The target is Lipocalin-5 1, a protein from hard ticks (Ixodidae), or possibly one domain of it. The site spans several beta strands and nearby loops, and the binder is a 126-residue nanobody.

Target sequence: MFSKFPFAVAITDSDNDTIFECVTAKRAWFNMDTKRGEYIWLLRGHDGKPQKTIAFYVAEGKSPDTFLYMEGSEDAQPEIGTFYYTDYENCGVIDMPYHGGQCALWASEAGKDSLPQRCLEEFSKHCGVGTPKYSKDICSDEEIMYW

Starting binder sequence: QVQLVESGGGLVQAGGSLRLSCAASGNISSFYRVGWYRQTPGSQRELVATILYSGGNYAGNTNYVDSVKGRFTISGDNAKNTVYLQMSSLKPEDTAVYYCNLKAFNTDYPSAEDYWGQGTQVTVSS

Backbone model:
């Protein structure tokens, strides 16, 4: 999965306590031999302005549908995330217990503008009712793609 | 071609201060992490400080090696593509060649590209 998504934006998630919008993740590196990598998340406020940057290190989980993630350092305490669904092109449904659990639909560059219906169906199936996190009015392509 | 140019090194008395600068030029469409490393003869290059870059601003997510905490501060100026290392309360043990490191997203490969400067000598006399 990580090898197929150099960029992602959170479309909707199950977090009712919404502080951030236009959350984007860019793959800094991924080593195909070790299956380890790093994603940089940029969290924006409701006005679309950058608020916080987080480095997440990722590694292979114990099963094919799980992964480990470490915030800020490869030596940080790992937590377990789950891939519920991906089409390896447009979207992924990912559950991370980060800050009390975030079950989210993430879209690629292509998927953010033309999201397959199955992506939405799989999100609802695994995450329930979502809160929108992406809007073209606040999340302009210029700002979210070129940071 | 990305080029990194360090400056600000030199000879300084113990207890003194220096500010190192690292100016980046060339096609750096984006970078996500900037760091300072140092090396003494016969040793491996060691991390001194890093700062995480975010969407046109440095986010302030900094890390320091324990031996420089409270004495060194890393910061940046996005408009100038320049990163600084403010060094205070310098000790003879801080004598080394200091290298700037830039990690940039590489859209052509799955891994980020590392860029290194040529280094600037810092010598702290007792």
């Amino acid at each position: 999965m990580f090898s197929k998504f150099p960029f992602a934006v959170a479309i909707t998630d199950s977090d009712n306590d919404t502080i951030f919008e236009c959350v984007t993740a860019k793959r800094a590196w991924f080593n195909m031999d070790t299956k380890r990598g790093e994603y940089i998340w940029l969290l924006r406020g409701h006005d679309g302005k950058p608020q916080k940057t987080i480095a997440f290190y990722v590694a292979e989980g114990k099963s094919p549908d799980t992964f480990l993630y470490m915030e800020g350092s490869e030596d940080a305490q790992p937590e377990i995330g789950t891939f519920y669904y991906t089409d390896y092109e447009n979207c992924g449904v990912i559950d991370m217990p980060y800050h009390g659990g975030q079950c989210a639909l993430w879209a690629s560059e292509a998927g953010k503008d033309s999201l397959p219906q199955r992506c939405l169906e799989e999100f609802s199936k695994h995450c329930g009712v979502g809160t929108p996190k992406y809007s073209k009015d606040i999340c302009s392509d210029e700002e979210i793609m070129y940071w | 071609q990305v080029q990194l140019v360090e400056s600000g090194g030199g000879l300084v008395q113990a207890g003194g201060s220096l500010r190192l600068s690292c100016a980046a030029s060339g096609n750096i469409s984006s970078f996500y992490r900037v760091g300072w490393y140092r090396q003494t003869p016969g040793s491996q290059r060691e991390l001194v400080a890093t700062i995480l870059y975010s969407g046109g601003n440095y986010a302030g997510n900094t890390n320091y090696v324990d031996s420089v905490k409270g004495r060194f501060t890393i910061s940046g100026d996005n408009a100038k593509n320049t990163v600084y290392l403010q060094m205070s309360s310098l000790k003879p043990e801080d004598t080394a060649v200091y290298y700037c490191n830039l990690k940039a997203f590489n859209t052509d490969y799955p891994s980020a590209e590392d860029y290194w400067g040529q280094g600037t000598q810092v010598t702290v006399s007792s």

All structures and effects on binding described here are inferred by computation, not measured. Residues are numbered sequentially along each chain, without an antibody numbering scheme.

At the start, all three of the binder's recognition loops meet the target. In CDR1, Y32 rests against target A28 and I40, while R33 forms a salt bridge with target E38 and a hydrogen bond to Y57. In CDR2, L52 lies along target T53, I54 and A55. In CDR3, F105 covers target K26, R27, A28 and I40. Each mutant is made from, and compared with, the reference: the best design so far.

If you tried Y to K at position 32 and F to L at position 105 in the binder, what would you anticipate? A large predicted decline in binding. Both original rings lie against target A28 and I40, and the mutant cannot be placed reliably. A charged lysine and a smaller leucine probably cover this nonpolar patch poorly, though their effects cannot be separated.

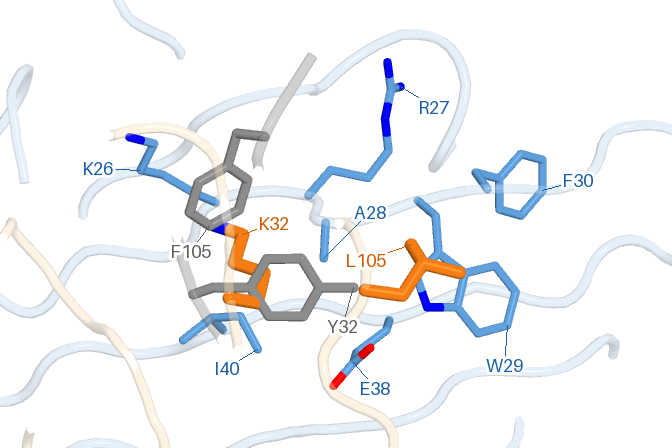
Y to K at 32 and F to L at 105, overlaid on the reference pose near target A28 and I40, with old side chains gray, new ones orange and target residues blue. Throughout, dashed lines are the polar contacts of just the one model drawn; the text goes by what most predictions agree on, which may be fewer bonds.

Is G to S at position 55 likely to hurt the interaction with the target? Yes, it is predicted to hurt badly. This CDR2 glycine only grazes target L42, P50 and W147, and the mutant has no dependable bound structure. Such light contacts do not explain the loss; perhaps the loop needs a backbone shape that glycine adopts more easily.

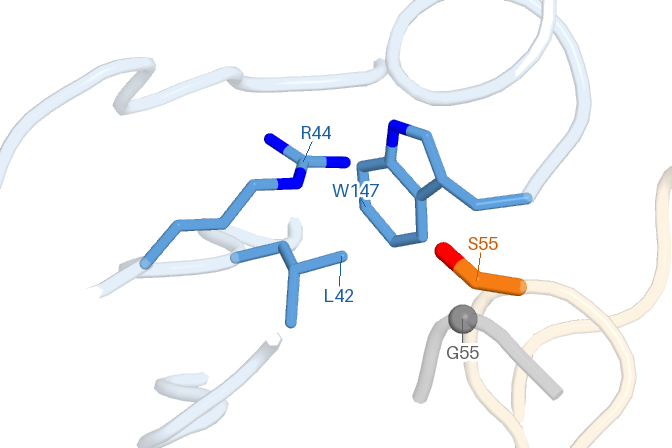
G to S at 55, overlaid on the reference pose near target L42, R44 and W147.

Do Y to K at position 32 and R to L at position 33 affect how the binder binds? They seem to: predicted binding weakens sharply. No convincing complex emerges. Lysine removes the ring from target A28 and I40, while leucine cannot reproduce arginine's polar bonds to target E38 and Y57. Either loss could be responsible.

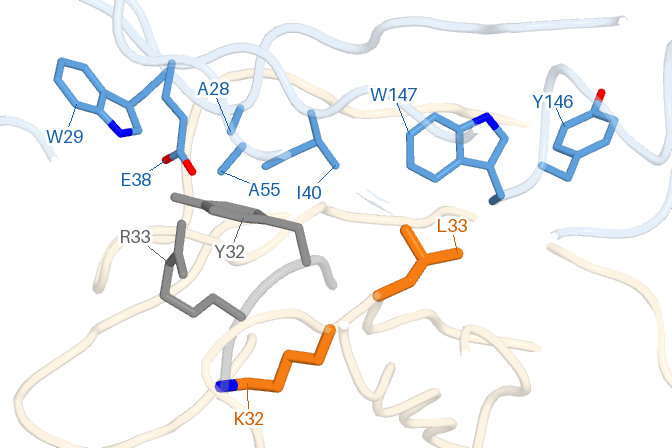
Y to K at 32 and R to L at 33, with target A28, E38 and I40.

Do Y to G at position 109 and P to S at position 110 hurt binding? No, they are predicted to help greatly, and both are carried forward. In CDR3, Y109 has no stable contact, whereas G109 takes over the backbone hydrogen bond to target F30 from P110. The new S110 sits against target N31.

Elsewhere, binder N106 gains a backbone bond with target A28, binder D108 a salt bridge with target R27, and binder Y32 a hydrogen bond to target E38. Together, the substitutions appear to let CDR3 align better along the target strand.

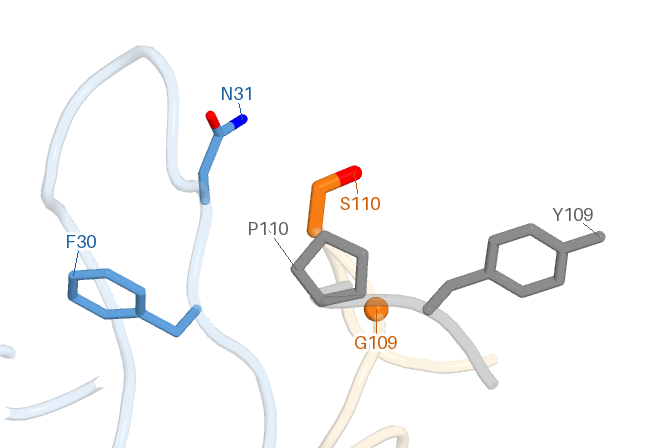
Y to G at 109 and P to S at 110 beside target F30 and N31, with the old binder overlaid on the new pose.

What would you anticipate from G to Y at position 109 with S to L at position 111? A steep decline in predicted binding. Y109 leans on target P6 and R27 in place of glycine's bond to target F30, while residue 111 only brushes target W29 in either form. Binder residues 106 to 108 lose bonds to target A28 and R27. The bulky tyrosine plausibly disrupts the loop's alignment, although leucine may contribute.

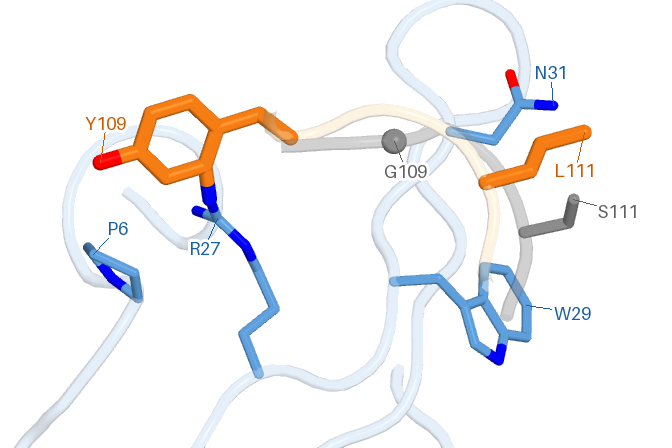
G to Y at 109 and S to L at 111, with target P6, R27, W29 and N31.

Is S to N at position 110 likely to harm the interaction? No, predicted binding stays about the same, and the reference is kept. Serine touches target N31, whereas asparagine hydrogen-bonds to target R27 and pairs with the backbone of F30. Nearby binder residues gain backbone bonds to target R27 and A28, but binder Y32 loses target E38 and binder N106 loses its bond to A28. The gains and losses seem to cancel.

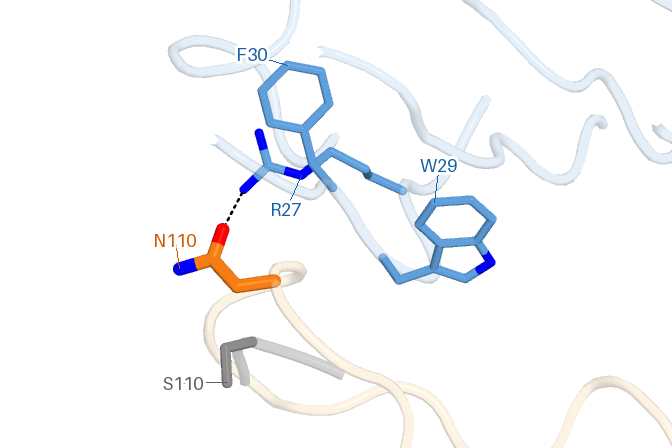
S to N at 110 near target R27, W29 and F30, with the old binder overlaid on the new pose.

Can you tell whether L to Y at position 52 and S to W at position 111 affect binding? They appear to: modelled binding is much weaker. L52 fits against target T53, I54 and A55, while S111 skims target W29. The mutant's placement is uncertain, so crowding by one or both larger rings is only a possible explanation.

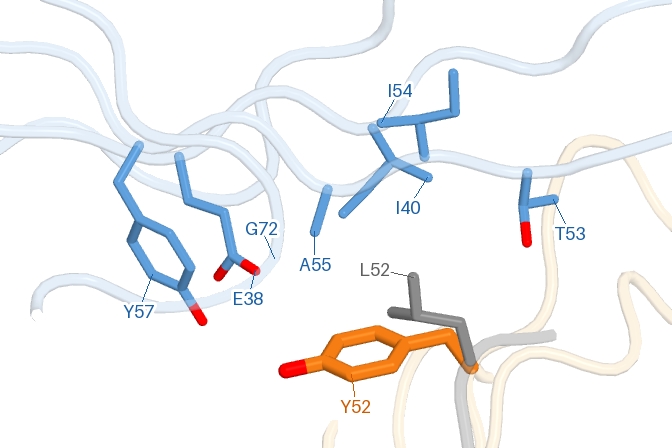
L to Y at 52, overlaid on the reference pose near target T53, I54 and A55.

Do Y to I at position 58 and S to W at position 111 hurt binding? Yes, severely, according to the prediction. Y58 in CDR2 lies against target P50 and Q51, and isoleucine may not replace its broad surface. Again no reliable complex results. Tryptophan at 111, near target W29, is shared with the previous mutant, which makes it suspect without isolating it.

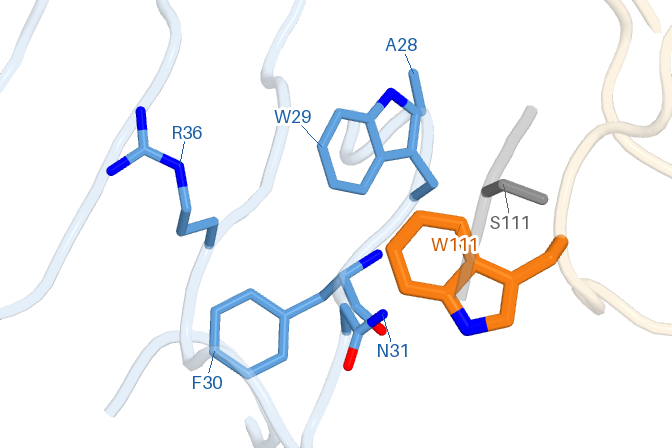
S to W at 111, overlaid on the reference pose near target W29, F30 and N31.

If you tried Y to F at position 53 and S to Q at position 54, what would you expect? A predicted improvement, and both substitutions enter the reference. Y53 has no lasting contact, while F53 lightly touches target W147. Residue 54 keeps target L42 and exchanges T53 for W147. The longer glutamine may help CDR2 reach that tryptophan, but this pair alone cannot assign the credit.

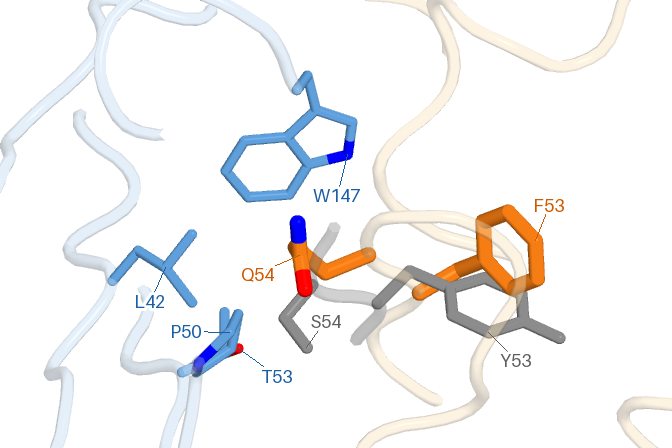
Y to F at 53 and S to Q at 54, with target L42, P50, T53 and W147.

Are Y to I at position 32 and S to T at position 110 likely to hurt the interaction? Yes, a large loss is predicted. In the reference, Y32 contacts target A28, E38, I40 and W147, and S110 meets target N31. The mutant finds no trustworthy placement. Isoleucine offers neither a ring nor a hydrogen bond to E38, a plausible cause, though threonine's branching could also disturb CDR3.

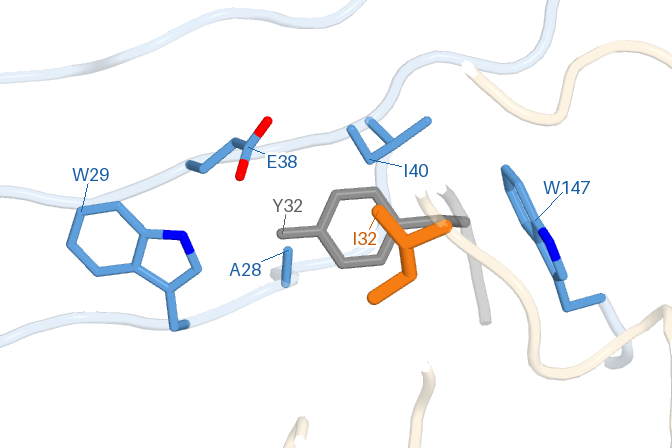
Y to I at 32, overlaid on the reference pose near target A28, E38, I40 and W147.

Do Y to W at position 32 and F to D at position 105 affect how the binder binds? They seem to: computed binding weakens greatly. The binder sits differently, with W32 making no stable contact. D105 forms a salt bridge with target R27 and a hydrogen bond to the backbone of F30. These apparently cannot replace the original rings' packing on target A28, I40 and W147.

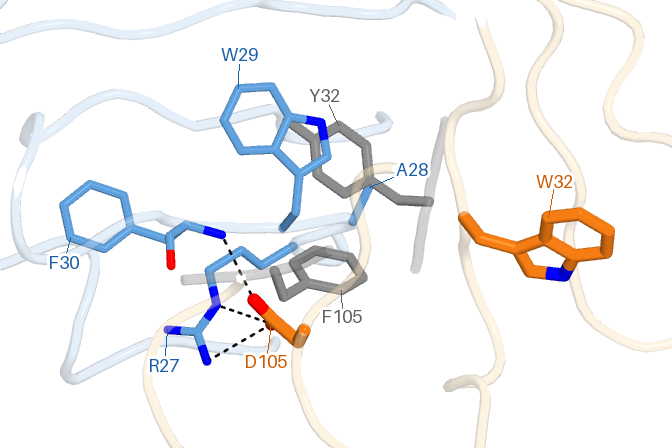
Y to W at 32 and F to D at 105 near target R27, A28 and F30, with the old binder overlaid on the new pose.

Does Q to S at position 54 hurt binding? Yes, it lowers predicted binding. Glutamine rests against target L42 and W147, whereas serine only grazes them and T53. CDR3 gains backbone bonds, but binder Y32 loses target E38 and binder N61 loses its bond to target T53. Because F53 stays, this reversal isolates a benefit of glutamine, probably its reach.

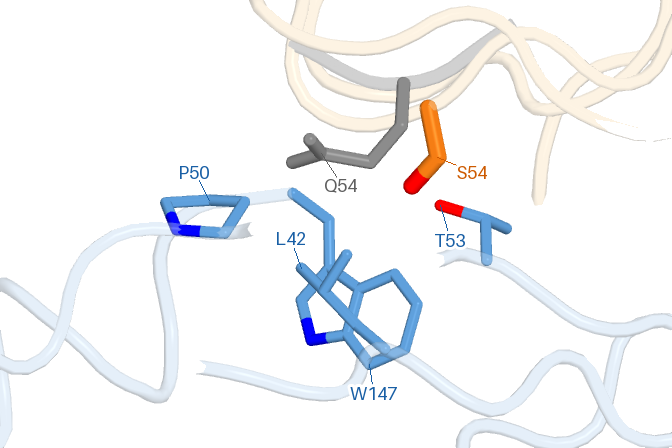
Q to S at 54, with target L42, P50, T53 and W147.

What outcome would you anticipate from T to E at position 107? A decline in predicted binding. This CDR3 threonine nestles against target P6 and R27 and hydrogen-bonds with R27. Glutamate keeps no steady contact, and binder D108 loses its salt bridge to that arginine. Threonine's close fit seems to matter more than an extra negative charge near a positive residue.

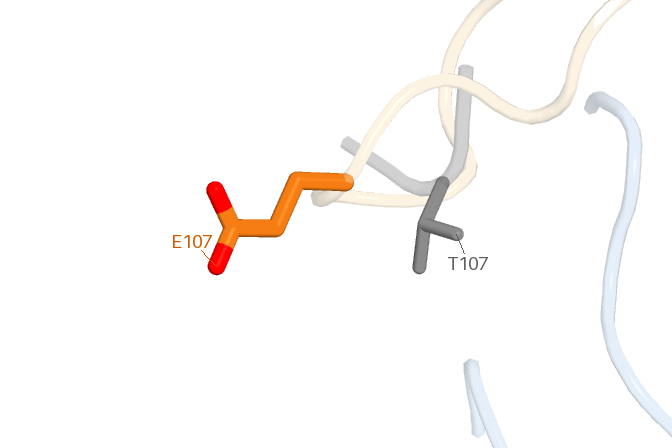
T to E at 107, with the old binder overlaid on the new pose.

Is S to P at position 110 likely to hurt the interaction? No, it is expected to help, and this mutant becomes the reference. Both residues lie against target N31, and binder N61 loses its bond to target T53, so the contacts do not explain the gain. Restoring proline may steady the loop. The result also suggests that glycine at 109 drives the earlier paired improvement.

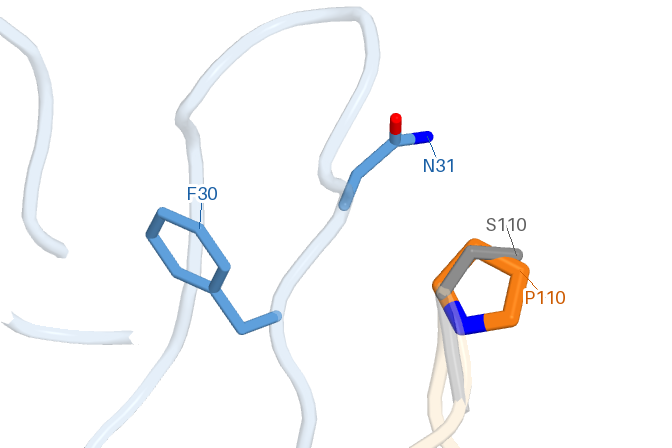
S to P at 110, with target F30 and N31.

Can you tell whether Y to F at position 32 and D to N at position 108 affect binding? They seem to: predicted binding weakens. F32 retains target A28, E38 and I40 but loses the E38 hydrogen bond and the W147 contact. N108 makes a hydrogen bond to target R27 in place of a salt bridge. Binder T107 gains a bond to R27, but binder F31 and F53 lose theirs to W147. The missing hydroxyl, the missing charge or both may matter.

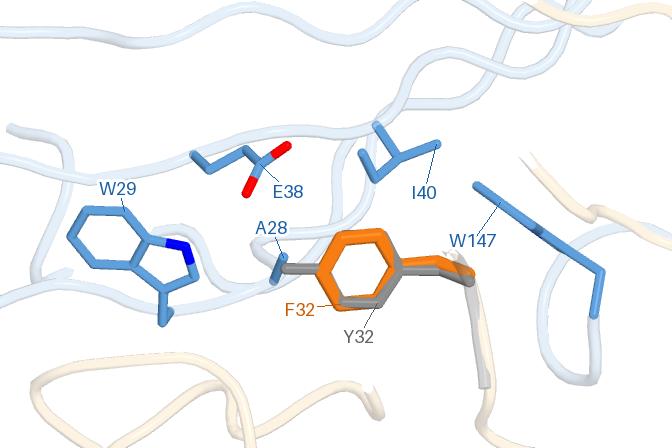
Y to F at 32, with target A28, E38, I40 and W147.

Do Y to V at position 32 and N to W at position 106 hurt binding? Yes, the predicted loss is large. The mutant cannot be positioned with confidence. Valine is probably too short to span tyrosine's contacts with target A28, E38, I40 and W147, and tryptophan may disturb the backbone pairing of binder residue 106 with target A28.

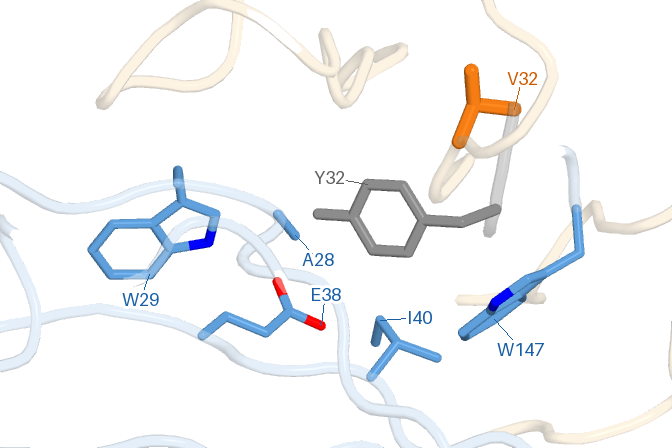
Y to V at 32, with target A28, E38, I40 and W147.

If you tried N to I at position 106, what would you anticipate? A large decline in predicted binding. The backbone bond with target A28 survives, yet binder F31, Y32 and F53 lose contacts with target W147. The local contact does not explain this; asparagine may help hold the loops in an arrangement that isoleucine upsets.

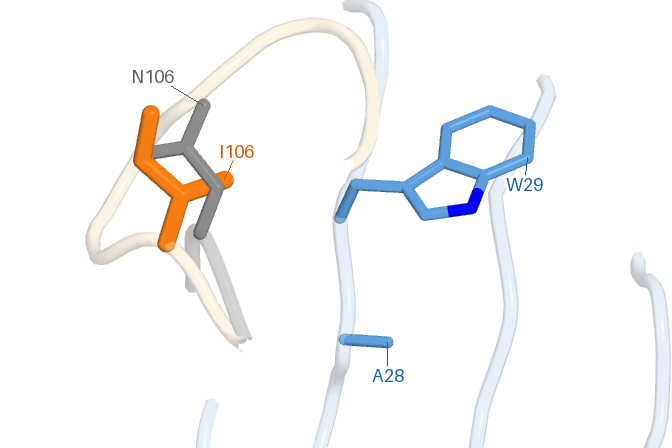
N to I at 106, with target A28 and W29.

The best design overall carries Y to F at position 53, S to Q at position 54 and Y to G at position 109, with the original proline back at 110. It has a confidently modelled interface and is predicted to bind far better than the start.

Final binder sequence: QVQLVESGGGLVQAGGSLRLSCAASGNISSFYRVGWYRQTPGSQRELVATILFQGGNYAGNTNYVDSVKGRFTISGDNAKNTVYLQMSSLKPEDTAVYYCNLKAFNTDGPSAEDYWGQGTQVTVSS

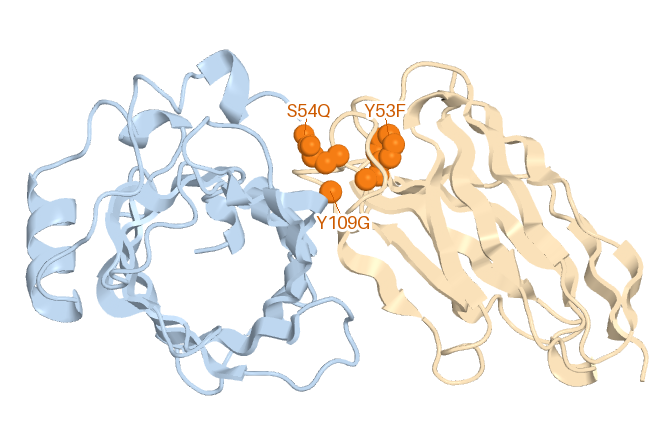
The whole final complex, with the target pale blue, the binder pale orange and side chains that differ from the start as orange spheres.

For this target, the predictions favor a binder with aromatic Y32 and F105 over target A28, I40 and W147. They favor polar partners for the charges bordering that patch: binder R33 and the Y32 hydroxyl for target E38, and binder T107 and acidic D108 for target R27. In CDR2, they favor aliphatic L52 along the target strand, glycine at 55, and a glutamine at 54 long enough to meet target L42 and W147. In CDR3, polar N106 and small G109 pair with the backbone of target A28 and F30, followed by rigid P110 against target N31.

Single substitutions argue against serine at 54 or 55, isoleucine at 106 and glutamate at 107. Paired substitutions argue, less specifically, against replacing Y32, R33, L52, Y58, F105 or D108, and against bulky side chains at 109 and 111. Overall, the predictions favor keeping the aromatic packing and backbone pairing intact over adding charge or bulk.